# Nanobody substitutions against an 8-oxo-dGTP diphosphatase

A phenylalanine lay at the heart of the hydrophobic face of the binding site on the target, an 8-oxo-dGTP diphosphatase from Alphaproteobacteria. Another part of the site was lined with glutamates. The binder was a 118-residue nanobody (VHH), numbered sequentially along its chain.

Target sequence: MKNIIVAAGVLINENGDLLITERPPGKNMSGFWEFPGGKLEGSETPELALVRELKEELEIIVLTTYLKPLTFITHEYPQFNLLMLVYILRKWEGNPVSAEKQKLAWVSKERLQEYDMLPADKPIISILTTQNFNPKY

Starting nanobody: QVQLVESGGGLVQAGGSLRLSCVVSGSYGEIIYYGWYRQAPGKQRELVAAISDEGSTSYVDSVKGRFTISKDNAKKTVYLQMNSLKPEDTADYFCNLVYIRRRVREVWGQGTQVTVSS

Predicted structure:
């Protein structure tokens, strides 16, 4: 059973909205929405992978020190397991743009439930909306 | 963009055989595996068979020994050979591709109907 490791970023702007993107899977089908990110390559740390992905997908520059760990998600597929390492960030250089023709949306955390998210990303919504989330306590 | 087009379904008598094909086209990343799923009316979609990019196969118990999944990388085609068909094999059959393009992604075909008469 192969393991695949992905790093994903929850970008929060000054209005408190979160950035999600949509990529259609094929013709005549709506795509799923997702938090930006991607698979680790080579010997990358998750933070370096996420920095690279944000530059490539959104044309923003992020220092690894801007990234704060949020959670990790496991998801089972028939032929492999996914491990997703999720970071939160409130700083970046530049303005996110669609570098790969994906759709972008800034969405309040209360409205995230209205979007068809990738199955692996759905647990992130629960974590973001829980009243008990406090990493210091 | 990735497309999957299934073919080869139809009406067949119990004990007969069919070969389903799924042609993959478009731009995609690193393939993880292909799958064949089926869905009978009023039932949930279920995995029937899967084949990894390296060629490892798996099957649901009800089709072991009767169905064979295979692929032809040159033709970008995945096959499901269905032998000794039973009426309970009647369903819509869907091809599925799971691949990596930044994130893990799934794409589905439109399906092909298989009807097995007694």
């Amino acid at each position: 059973m192969k393991n695949i490791i992905v790093a994903a970023g929850v970008l929060i702007n000054e209005n408190g909205d979160l950035l999600i993107t949509e990529r259609p899977p094929g013709k005549n089908m709506s795509g799923f929405w997702e938090f930006p990110g991607g698979k680790l390559e080579g010997s990358e740390t998750p933070e370096l992978a996420l920095v690279r992905e944000l530059k490539e997908e959104l044309e923003i520059i992020v220092l690894t020190t801007y990234l704060k760990p949020l959670t990790f998600i496991t998801h089972e597929y028939p032929q492999f397991n996914l491990l997703m390492l999720v970071y939160i960030l409130r700083k970046w250089e530049g303005n996110p743009v669609s570098a790969e023709k994906q759709k972008l949306a800034w969405v309040s955390k209360e409205r995230l439930q209205e979007y068809d998210m990738l199955p692996a990303d759905k647990p992130i919504i629960s974590i973001l909306t829980t009243q008990n989330f406090n990493p210091k306590y | 963009q990735v497309q999957l087009v299934e073919s080869g379904g139809g009406l067949v008598q119990a004990g007969g055989s069919l070969r389903l094909s799924c042609v993959v086209s478009g731009s995609y990343g690193e393939i993880i595996y292909y799958g064949w799923y089926r869905q009978a009316p009023g039932k949930q979609r279920e995995l029937v068979a899967a084949i990894s990019d390296e060629g490892s196969t798996s099957y649901v118990d009800s089709v072991k020994g009767r169905f064979t999944i295979s692929k032809d990388n040159a033709k970008k085609t995945v096959y499901l050979q269905m032998n000794s068909l039973k009426p309970e094999d009647t369903a819509d059959y869907f091809c599925n591709l799971v691949y990596i393009r930044r994130r893990v992604r799934e794409v589905w075909g439109q399906g092909t109907q298989v009807t097995v008469s007694s």

Every structure and binding outcome was computed, and none was measured. Each variant was built from, and compared with, the best design so far, called the template. All substitutions were in the nanobody.

## 1. R102H

R102 in CDR3 formed salt bridges with target E53, E56 and E100, but lay near the like charges of R23 and R52. The predicted interface with R102H was about as good as the template's, and the substitution was not kept. Histidine hydrogen-bonded to E53 and E100 and retained the backbone bond to K39. Relief from repulsion may have offset the lost salt bridges.

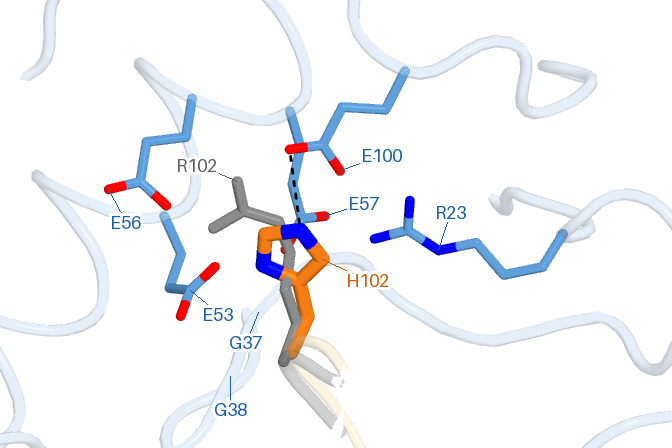
R102H near target R23, E53, E56 and E100, with the old side chain gray, the new one orange and target residues blue. These views use one predicted model apiece and draw its polar contacts as dashes; some don't hold up in repeat predictions, and the text doesn't count them.

## 2. R105Y

R105 in CDR3 rested against target R23 and formed a salt bridge with E34. The modelled grip of R105Y loosened, so arginine stayed. Tyrosine contacted R23, E34 and L118 and hydrogen-bonded to E34. This apparently did not replace the charge pair, even though binder R103 gained its own salt bridge to E34.

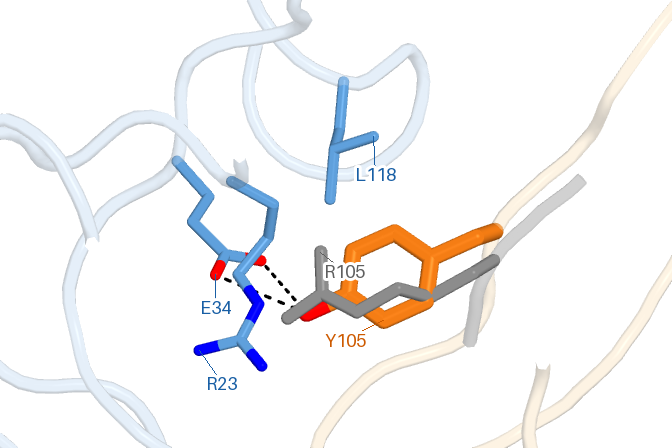
R105Y beside target R23, E34 and L118.

## 3. I100Y

I100 in CDR3 packed against target I4 and K39. After I100Y the predicted interface was less stable, and the variant was dropped. Tyrosine hydrogen-bonded to the K39 backbone but left I4, while binder R102 lost its backbone bond to K39. The large ring may have displaced the loop.

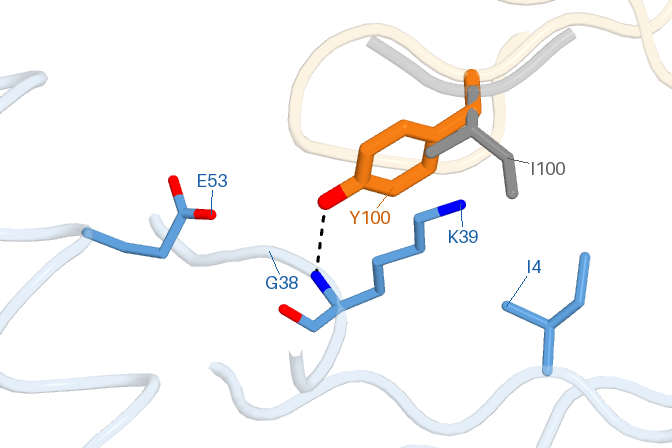
I100Y with target I4, G38, K39 and E53.

## 4. I100Q

The same isoleucine, lying against target I4 and K39, was replaced by glutamine. With I100Q in place, predicted binding fell sharply, and the template was retained. The complex could not be modelled reliably, so no contacts were available to explain the loss. A polar amide may be poorly suited to these nonpolar surroundings.

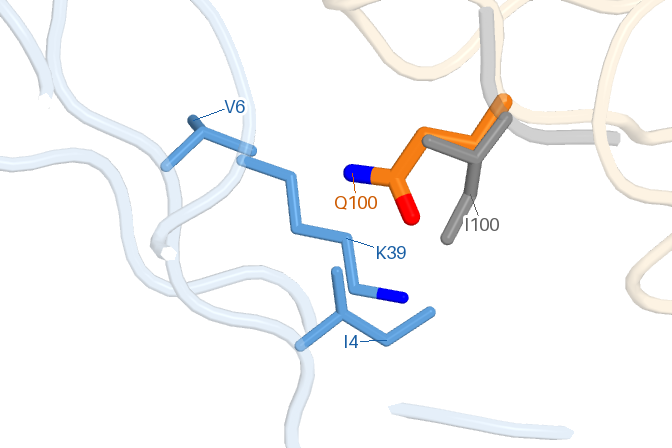
I100Q near target I4, V6 and K39.

## 5. S58T

S58 in CDR2 hydrogen-bonded to Q79 in a target loop. In the S58T variant, the computed association was stronger, and it became the template. Threonine preserved the bond, and binder S56 gained a backbone hydrogen bond to Q79. The branched side chain may have steadied CDR2 against this loop.

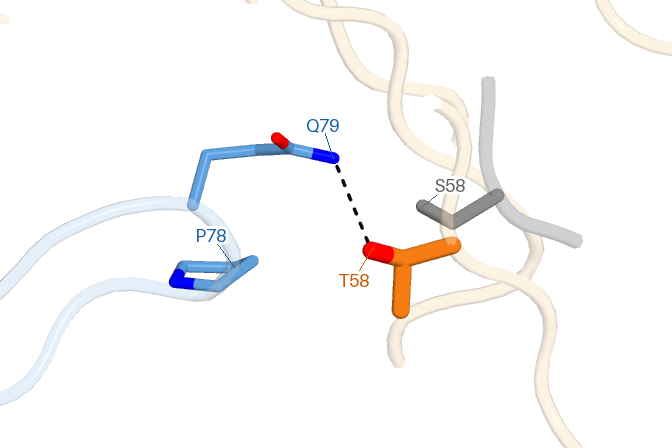
S58T beside target P78 and Q79.

## 6. I100V/V104I

In CDR3, I100 touched target I4 and K39, and V104 touched Y77 and F80, the central phenylalanine. I100V/V104I improved predicted binding, and both substitutions were carried forward. V100 contacted only K39, while the longer I104 reached I4 as well as both aromatic rings. Binder R103 lost contact with target V6, and R105 with R23. Shifting a methyl group between the positions may have filled the hydrophobic patch better, but neither substitution was tested alone.

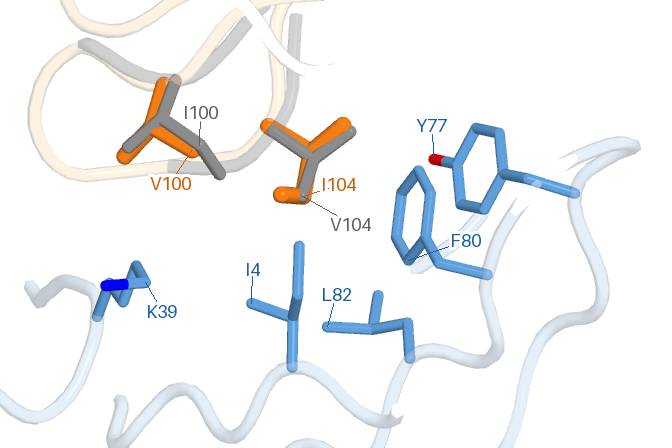
I100V/V104I with target I4, K39, Y77, F80 and L82.

## 7. Y33L/I104F

Y33 in CDR1 lay against target P78, Q79 and F80, and I104 against I4, Y77 and F80. The modelled interface for Y33L/I104F was far worse than the template's, and the pair was discarded. L33 kept the same partners, whereas F104 exchanged I4 for L82. Binder A50 also shifted from Q79 to P78. Either the lost ring at 33 or the added bulk at 104 could have been responsible.

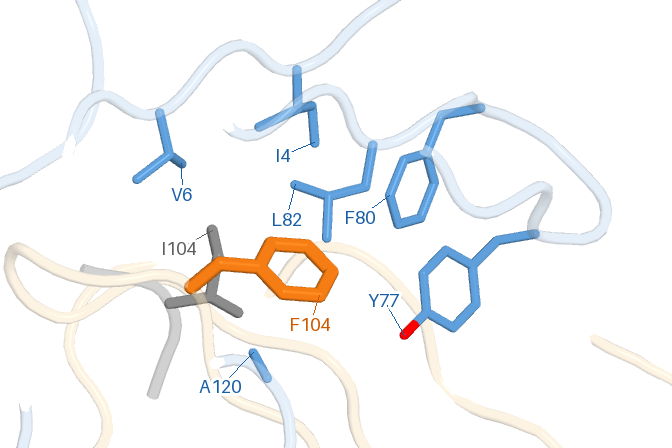
I104F among target I4, V6, Y77, F80 and L82.

## 8. A50S

A50 in CDR2 made a nonpolar contact with target Q79. The predicted grip of A50S tightened, making it the new template. Serine kept the contact and added a hydrogen bond to Q79, although T58 lost its own. Binder R105 also regained contact with R23. A small hydroxyl side chain here probably suited the glutamine better than a methyl group did.

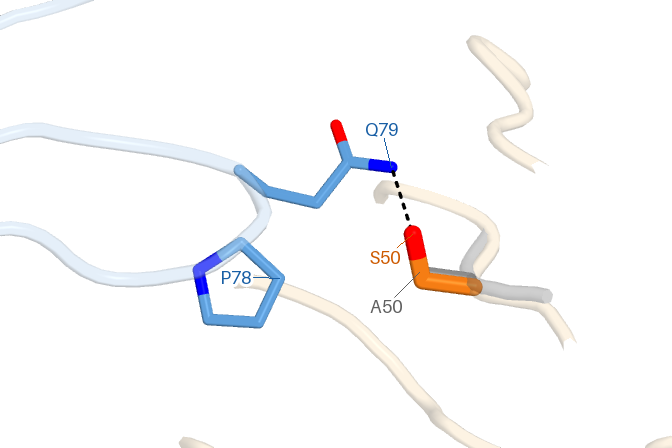
A50S next to target P78 and Q79.

## 9. I31V/I32L

In CDR1, I31 had no persistent target contact, while I32 packed against target I4 and F80. After I31V/I32L the modelled interface was about as stable as before, and neither substitution was adopted. V31 likewise had no lasting partner, L32 kept both contacts, and binder V98 gained one with Y77. The conservative replacements apparently left the hydrophobic surface much the same.

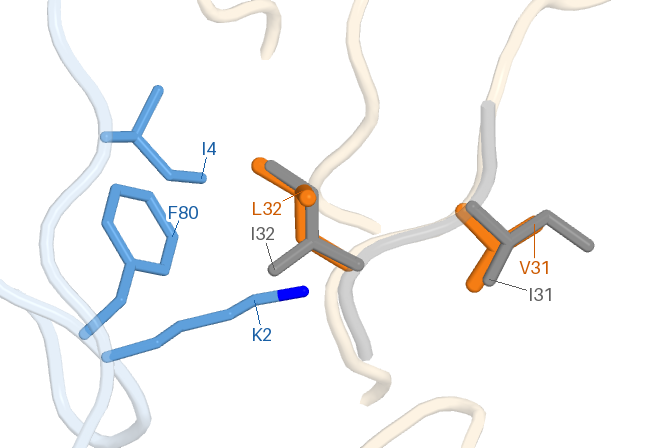
I31V/I32L with target K2, I4 and F80.

## 10. S56D/R102H

S56 in CDR2 bonded to target Q79 through the backbone, and R102 paired with E53, E56 and E100. With S56D/R102H in place, predicted binding stayed level, so the template stood. D56 preserved the backbone bond. H102 hydrogen-bonded to E53 and E100 and touched R23, again suggesting that neutral bonds could stand in for the salt bridges.

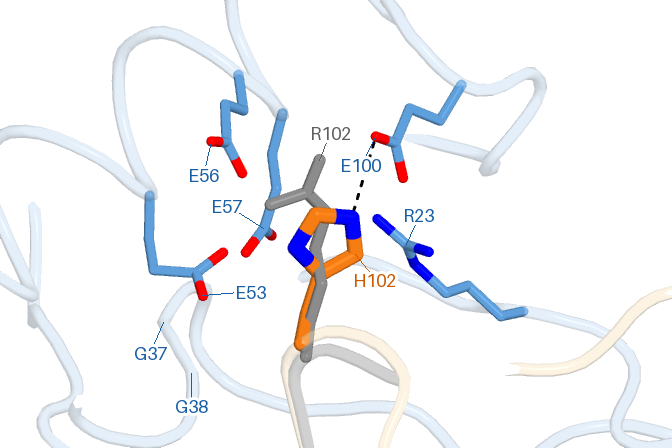
R102H among target R23, E53, E56, E57 and E100.

## 11. I32L

I32, which contacted target I4 and F80, was now substituted alone. In the I32L variant, the computed association was about as strong as in the template, which was retained. Leucine touched the same residues, although framework Q1 lost contact with target G26. The position appeared to accept either isomer.

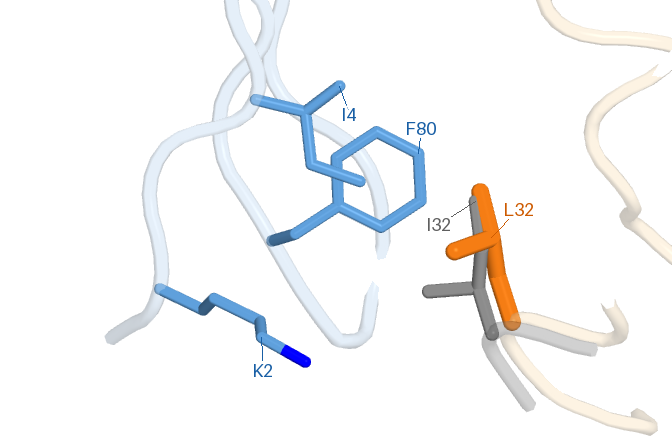
I32L beside target K2, I4 and F80.

## 12. R103T

R103 in CDR3 lay along target E34 and G37, hydrogen-bonded to the F35 backbone and formed a salt bridge with D121. R103T greatly worsened predicted binding and was rejected. Threonine made only a hydrogen bond to E34. It probably lacked both the reach and the charge to engage F35 and D121.

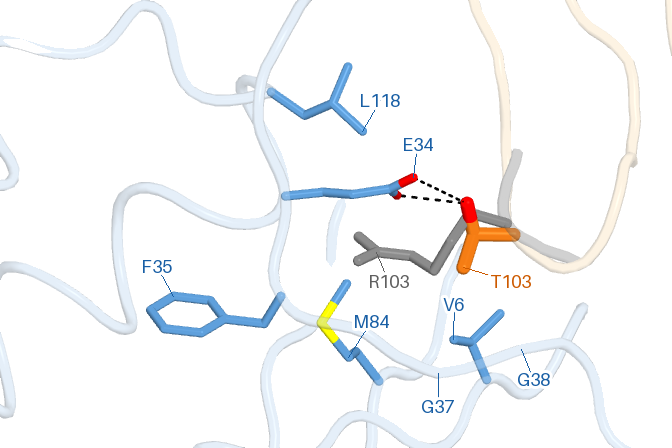
R103T with target V6, E34, F35, G37 and L118.

## 13. R102H

R102, bridging to target E53, E56 and E100, was substituted alone in the current template. The predicted interface with R102H was roughly equal to the template's, and arginine remained. Histidine again bonded to E53, E100 and the K39 backbone. The apparent balance between lost attraction and relieved repulsion thus held without S56D.

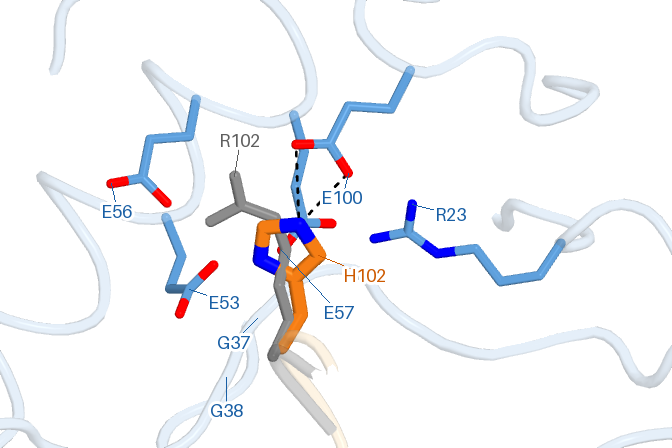
R102H near target R23, G38, E53, E57 and E100.

## 14. Y28V/R102H

Y28 in CDR1 had no stable target partner, whereas R102 sat in the glutamate cluster. The modelled grip of Y28V/R102H neither tightened nor loosened appreciably, and the pair was not kept. V28 also made no lasting contact, and H102 repeated its hydrogen bonds while touching E56. Since R102H alone was neutral, position 28 probably contributed little.

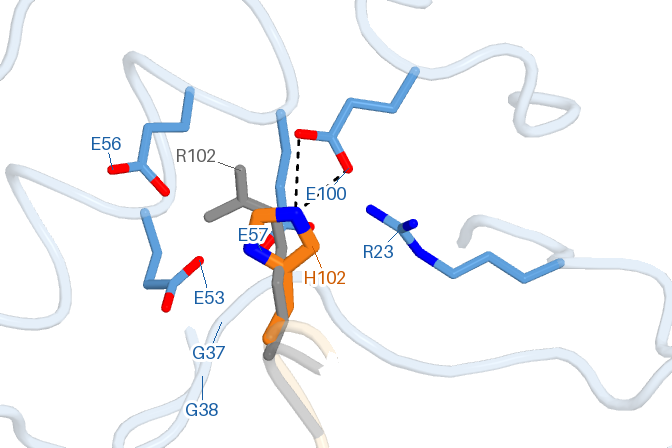
R102H with target E53, E56, E57 and E100.

## 15. S56D

S56, with its backbone bond to target Q79, was substituted alone. After S56D the predicted interface was about as stable as before, leaving the template unchanged. Aspartate kept the bond, presumably because a main-chain interaction depends little on the side chain.

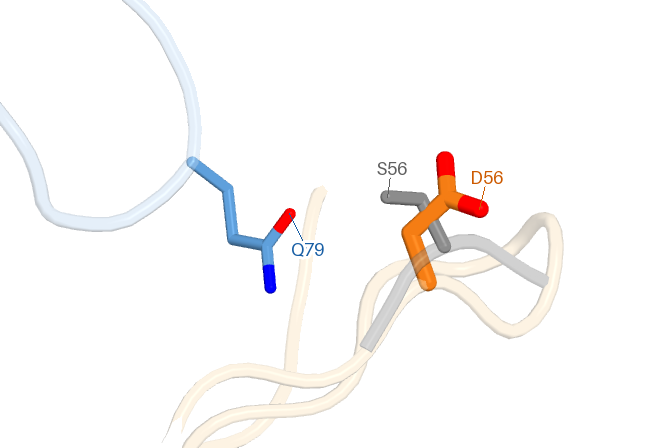
S56D beside target Q79.

## Final design

The best design carried A50S/S58T/I100V/V104I. It was predicted to bind far better than the starting nanobody, and its interface was modelled with confidence.

Final nanobody: QVQLVESGGGLVQAGGSLRLSCVVSGSYGEIIYYGWYRQAPGKQRELVASISDEGSTTYVDSVKGRFTISKDNAKKTVYLQMNSLKPEDTADYFCNLVYVRRRIREVWGQGTQVTVSS

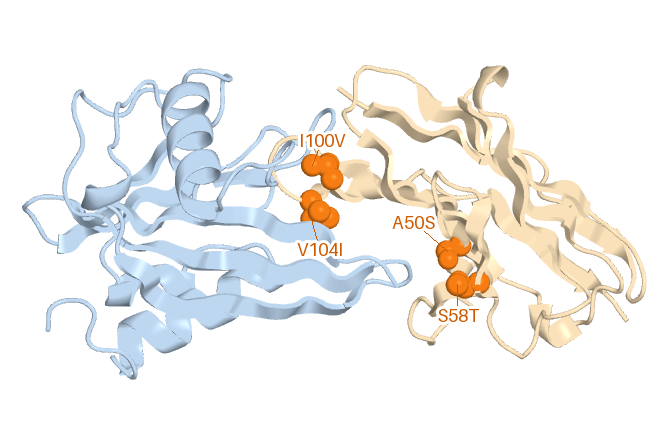
The final complex, with the target pale blue, the binder pale orange and side chains that differ from the start as orange spheres.

## What the target favored

At the charged part of the site, the predictions favored long, basic CDR3 side chains: R103 reaching target D121 and the F35 backbone, and R105 pairing with E34. Position 102, where target arginines adjoin the glutamates, accepted arginine or histidine, both preserving the backbone bond to K39.

At target I4, Y77 and F80, the predictions favored moderate aliphatic side chains: V100 together with I104, and isoleucine or leucine at 32. Binder Y33 covered the stretch from Y77 to F80, while small hydroxyl residues, S50 and T58, were preferred near Q79. Positions 28, 31 and 56 tolerated the substitutions tried.

The predictions argued against threonine at 103, tyrosine at 105, tyrosine and especially glutamine at 100, and the combination Y33L/I104F.